# Substitutions in an antibody Fv against an Oceanospirillales antitoxin domain protein

The target is an antitoxin Xre/MbcA/ParS-like toxin-binding domain-containing protein from Oceanospirillales.

Target sequence: MTEEPFITKQILAEAVGYFGSEETALKWFRTPLLALGGESPGEYCATHYRGDKKIMELLNRLKHGLTA

Starting heavy chain (HC) and light chain (LC), each numbered sequentially: VH: QVQLQQSGAELVKPGASVKLSCTPSGFTYSDYYVQWVKQRPEQGLEWIGRIDMDDGTTKYDPKFQGKATITADTSSNTAYLQLSSLTSEDTAVYYCASWEYNLPLRTLSMYWGQGTTVTVSS VL: DIEMTQSPSSLGVSVGEKVTMSCKSSQNGPKAKYLSLLLAWYQQKPGQSPKLLIYWGSTRASGVPDRFTGTGSGTDFTLTISSVKAEDLAVYYCQQMSSKQYTFGAGTKLELK

All structures and binding effects described here are predicted by computation, and none has been measured.

## HC Y33L, HC Y101F and LC L38F

Carrying these substitutions, the complex is predicted to be far less stable than the starting design. Originally, HC Y33 lies against target L36 and G37 and hydrogen-bonds to the L36 backbone, HC Y101 rests on target A35, and LC L38 meets target P32 and L34. All three thus touch one target loop. The variant cannot be placed reliably, so the loss cannot be traced to any one change.

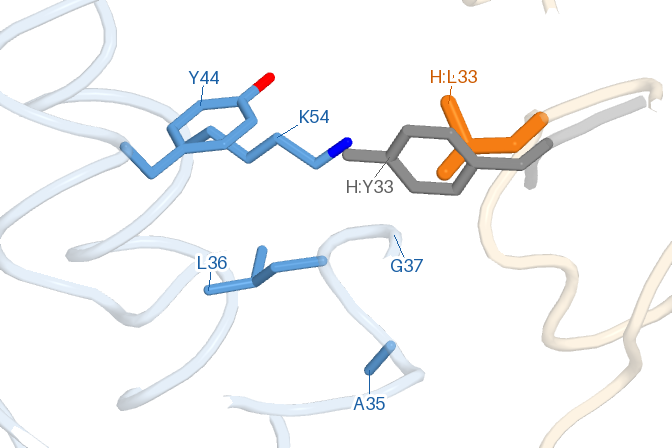
HC Y33L overlaid on the earlier design's pose near target L36 and G37, with the old side chain gray, the new one orange and target residues blue. Dashes in these pictures mark polar contacts in a single prediction; a bond that most other predictions lack is treated as absent in the text.

## HC P104V and LC S36K

Assessed with this pair, the binder is expected to perform much like the starting design. Valine at HC 104 only grazes target G65, where proline sat snugly, and LC 36 has no lasting contact as serine or lysine. HC D31 gains a salt bridge to target K54, but with no net benefit, and the starting design stays.

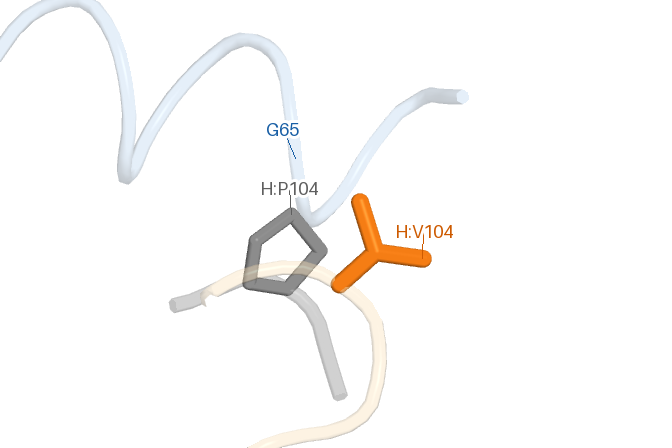
HC P104V beside target G65.

## HC Y33F, HC S109R and LC Y34N

With these three changes, the binder is predicted to bind more strongly. HC F33 gives up the hydroxyl and its hydrogen bond but keeps its ring against target L36 and G37, suggesting that the bond is dispensable. LC N34 touches target P32 as tyrosine did, and HC 109 has no regular contact before or after. The contacts do not explain the gain. This variant becomes the best design so far.

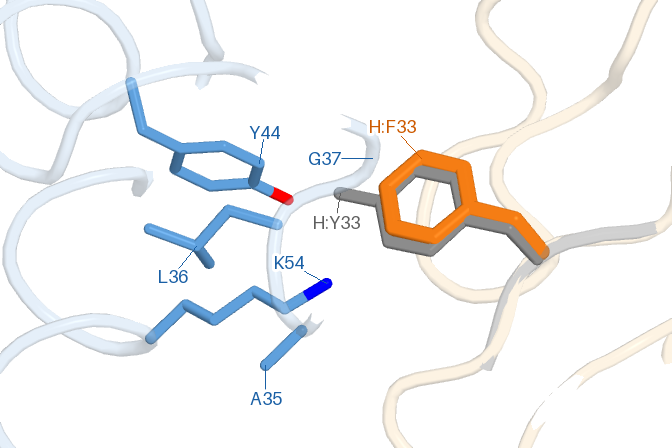
HC Y33F among target A35, L36, G37, Y44 and K54.

## HC L105M, LC L37Q and LC Y102S

When these substitutions enter the best design so far, predicted binding is greatly weakened, and no dependable pose emerges. Beforehand, HC L105 has no stable contact and LC L37 just brushes target T31, P32 and L34. LC Y102, however, covers target G37 and hydrogen-bonds to its backbone. Serine is probably too short to do either, making it the likeliest cause.

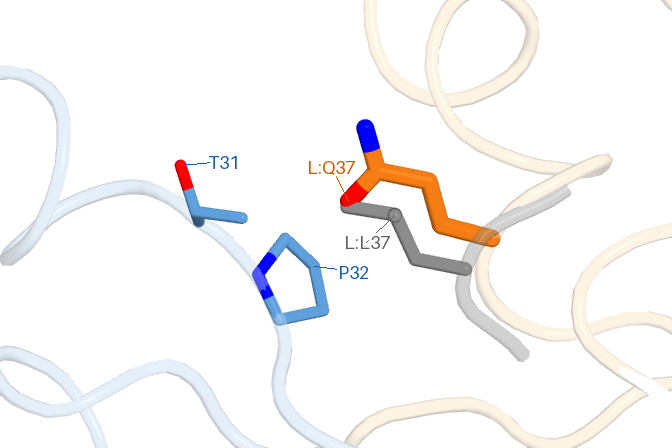
LC L37Q near target T31 and P32.

## HC L103F and HC P104V

Carrying this pair, the modelled complex appears more stable than the best design so far. HC F103 meets the same helical patch as leucine, target L58, R61 and L62, and its broad ring may cover those aliphatic surfaces more fully. HC V104 reaches target L66 and T67 as well as G65. Since HC P104V brought no gain alongside LC S36K, the phenylalanine or the pairing probably matters. Both are carried forward.

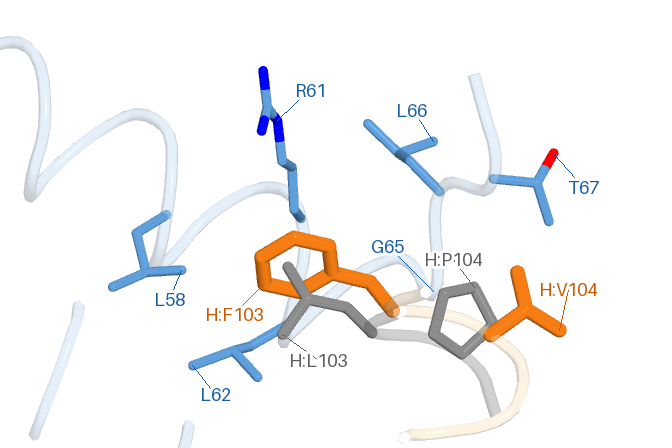
HC L103F and HC P104V with target L58, R61, L62, G65, L66 and T67.

## HC Y101E and LC S36K

Assessed with these changes, the binder is predicted to outperform the best design so far. HC 101 trades tyrosine's close contact with target A35 for glutamate's light touch on A35 and T67. LC K36 again makes no lasting contact, while HC D31 gains a backbone hydrogen bond with target K54. The earlier neutral variant containing LC S36K hints that the glutamate contributes more, perhaps indirectly. Both substitutions are kept.

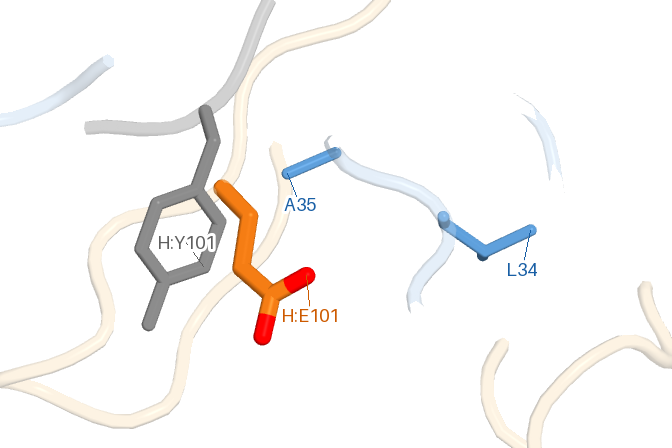
HC Y101E beside target L34 and A35.

## HC Y32F, HC D52N and HC N102Y

If the binder takes these substitutions, it is expected to bind less strongly. HC N52 keeps the hydrogen bond to target Y44, and HC 32 has no steady contact either way. HC Y102 loses asparagine's contact with target T67, and HC D31 loses its backbone bond with target K54. These losses, or the removal of a negative charge, may outweigh closer contact between HC E101 and target A35 and relief of the repulsion between HC D31 and target E57. The variant is dropped.

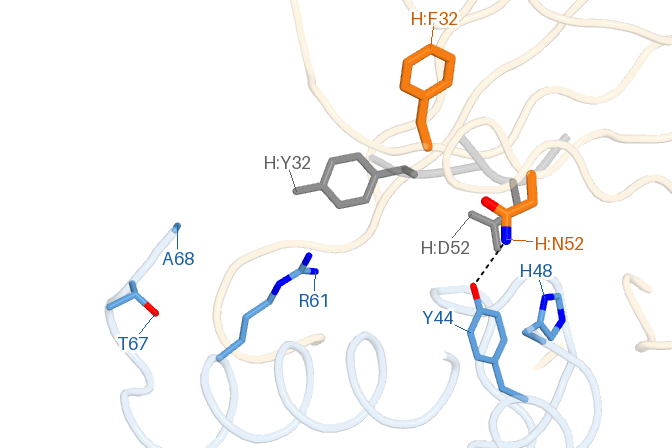
HC D52N and HC Y32F with target Y44, H48, R61, T67 and A68.

## HC T57A and LC P30E

When this pair is introduced, predicted binding is essentially unchanged. The smaller HC A57 only skims target H48, which threonine pressed against, and LC 30 forms no regular contact in either form. LC W56 picks up target L34, while HC D31 loses its backbone bond with target K54. The threonine contact seems minor, or is offset, and the best design so far stands.

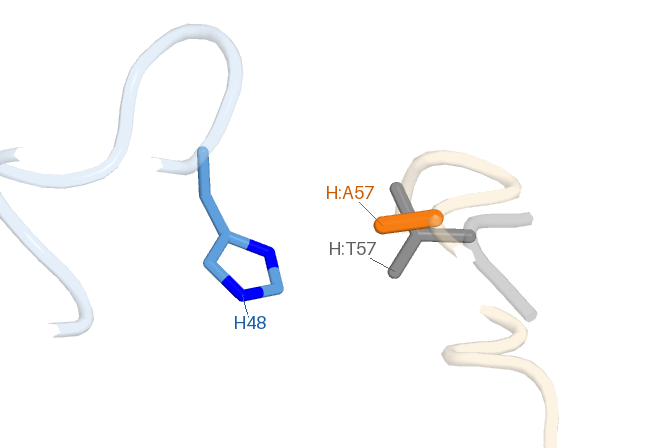
HC T57A next to target H48.

## HC F33I, HC D54K and LC N34R

Carrying these substitutions, the complex is computed to be far less stable, and its pose is unresolved. HC D54 had formed a salt bridge with target K54, so lysine would replace attraction with repulsion. Isoleucine at HC 33 removes the flat ring from target L36 and G37, as leucine did earlier. LC R34 puts a long, charged side chain where asparagine touched target P32. Any of these could contribute.

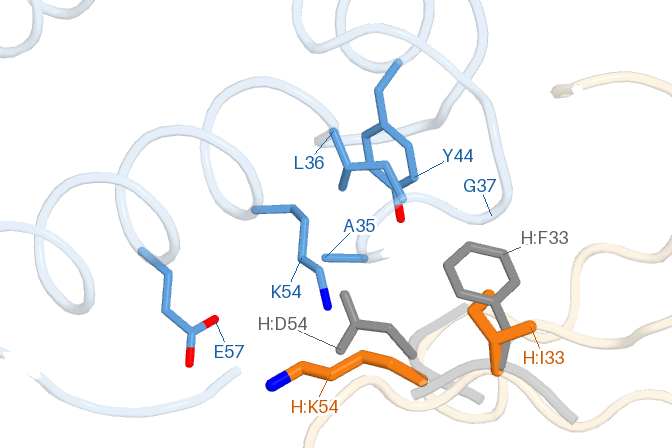
HC F33I and HC D54K overlaid on the earlier design's pose, with target A35, L36, G37, Y44, K54 and E57.

## HC R50G and LC S99A

Assessed with this pair, the binder is predicted to fall far below the best design so far. Glycine erases the salt bridge from HC R50 to target E39. LC A99 still touches E39 but lacks the hydroxyl that bonded to target E43. HC K59 steps in, pairing with E39 and bonding to the target G37 backbone, yet other contacts slip: HC F33 with target L36, HC W99 with the target L34 backbone, and HC D31 with target K54. The arginine may therefore help seat the whole target loop.

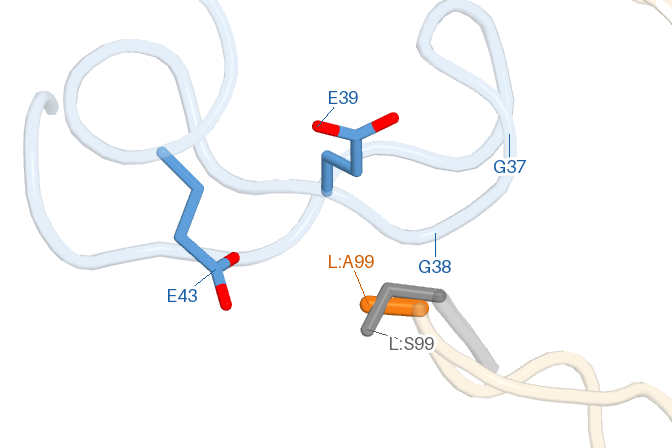
LC S99A near target G37, G38, E39 and E43.

## HC Y32W and LC L37P

With these two changes, the binder is expected to bind less strongly. HC W32 finds no consistent contact, just like tyrosine. LC P37 loses leucine's faint contacts with target T31, P32 and L34, and LC N34 lets go of P32, so proline may be reshaping this binder loop. HC D31 also loses its backbone bond with target K54. LC W56 gains target L34, apparently too little to compensate.

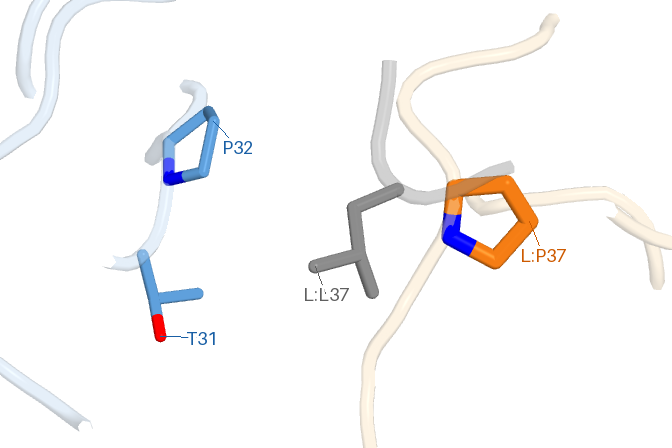
LC L37P near target T31 and P32.

## LC L38F and LC Y102W

When both are introduced, modelled binding is sharply weakened, with no trustworthy pose. Each enlarges a side chain that already fits against the target, LC L38 at P32 and L34, and LC Y102 at G37. Crowding is plausible, and tryptophan also lacks the hydroxyl that presumably bonds to the G37 backbone.

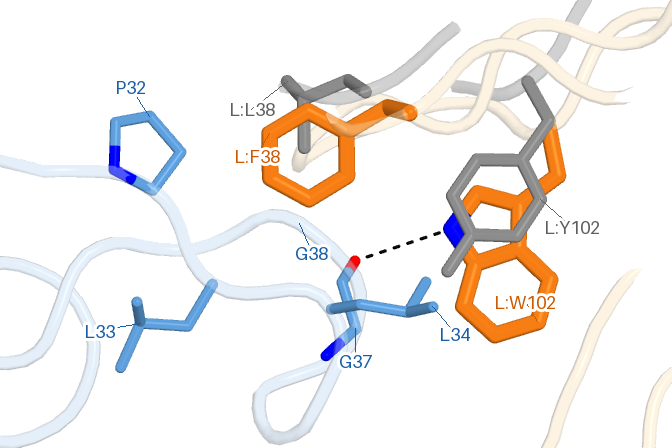
LC L38F and LC Y102W with target P32, L33, L34, G37 and G38.

## LC L38F and LC S99N

Carrying this pair, the predicted complex appears far less stable than the best design so far. Yet LC F38 still meets target P32 and L34, and LC N99 keeps both the contact with target E39 and the hydrogen bond to E43. HC E101 gains a bond to the target A35 backbone as HC D31 loses its bond with target K54. These contacts hardly explain so large a drop, but LC L38F has now appeared in three very poor variants, suggesting that the ring fits badly.

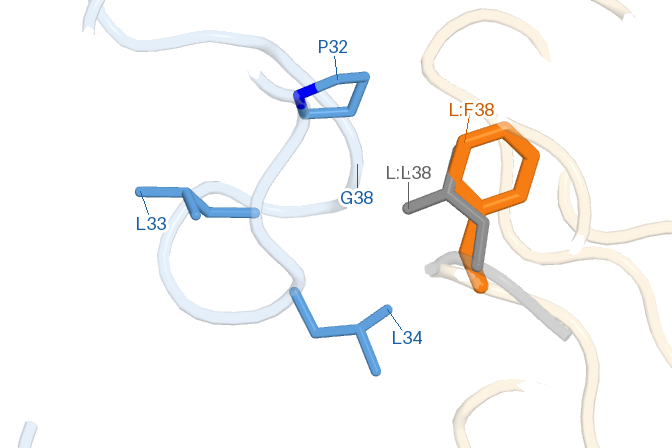
LC L38F against target P32, L33, L34 and G38.

## HC K59W, HC E101I and LC L38Q

Assessed with these substitutions, the binder is predicted to underperform the best design so far by a wide margin. HC W59 grazes target E39 as lysine did, though without a positive charge, and HC I101 sits closer to target A35 than glutamate. LC Q38 keeps target P32 but loses L34. A polar amide probably suits this hydrophobic spot poorly, although the other changes may share the cost.

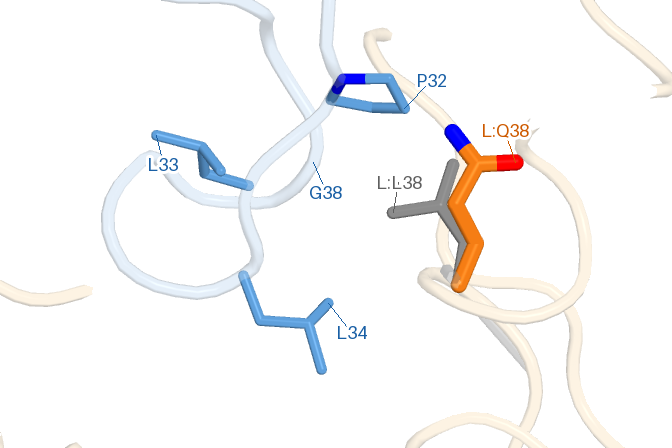
LC L38Q beside target P32, L33, L34 and G38.

## HC Y32I, LC L37Y and LC S99R

If the binder takes these three changes, it is expected to bind about as strongly. LC R99 lies along target E39 and E43 without serine's hydrogen bond, LC Y37 settles against target T31, and HC 32 still has no steady contact. HC R106 gains target L62, while contacts from HC D31, HC T57 and HC N102 to target K54, H48 and T67, respectively, are lost. Gains and losses seem to cancel, and the variant is not kept.

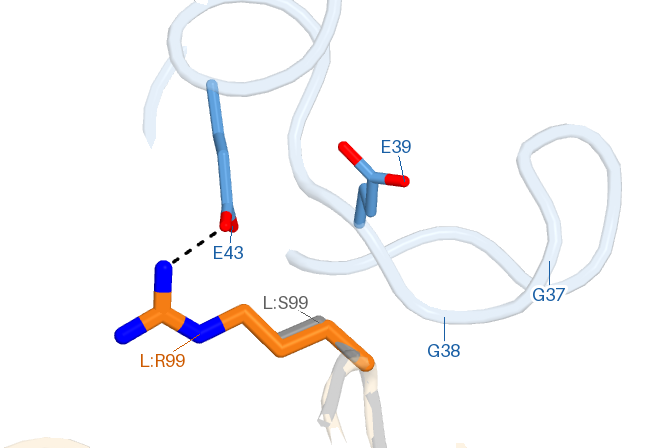
LC S99R near target G37, G38, E39 and E43.

## The final design and what the target favors

The best design overall carries HC Y33F, Y101E, L103F, P104V and S109R, with LC Y34N and S36K. It is predicted to bind far better than the start, with moderate confidence in the modelled interface.

Final sequences: VH: QVQLQQSGAELVKPGASVKLSCTPSGFTYSDYFVQWVKQRPEQGLEWIGRIDMDDGTTKYDPKFQGKATITADTSSNTAYLQLSSLTSEDTAVYYCASWEENFVLRTLRMYWGQGTTVTVSS VL: DIEMTQSPSSLGVSVGEKVTMSCKSSQNGPKAKNLKLLLAWYQQKPGQSPKLLIYWGSTRASGVPDRFTGTGSGTDFTLTISSVKAEDLAVYYCQQMSSKQYTFGAGTKLELK

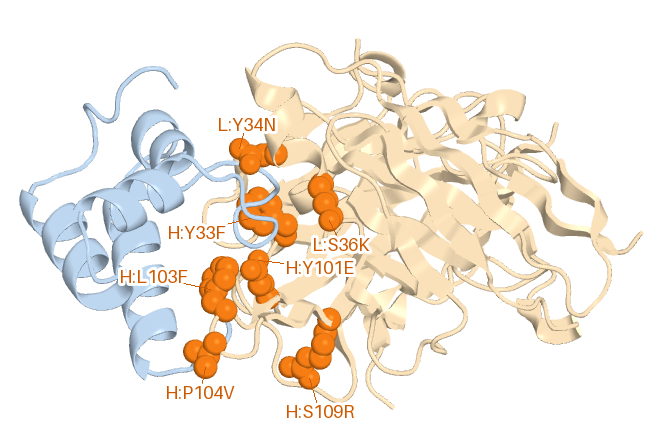
The whole final complex, with the target pale blue, the binder pale orange and side chains that differ from the start as orange spheres.

Because substitutions always came in groups, preferences at single positions are inferences. The predictions favor a close, largely hydrophobic fit around the target loop from P32 to G37. That means leucine at LC 38, joined at target L34 by HC W99, HC L108 and LC M97, with an aromatic ring at HC 33 and tyrosine at LC 102 against target G37. They also favor phenylalanine at HC 103 over target L58 and L62, paired with valine at HC 104 by target G65.

Around these contacts, the favored charges complement the target: HC R50 for E39, HC D54 for K54 and HC D31 for R61. HC D52 and HC D55 add hydrogen bonds to target Y44 and H48. HC 57 and LC 99 appear to allow some variation, and HC 101 needs no ring.

The predictions argue against bulkier or polar residues at LC 38, aliphatic residues at HC 33, serine or tryptophan at LC 102, proline at LC 37, and removing or reversing the charges that face target E39 and K54.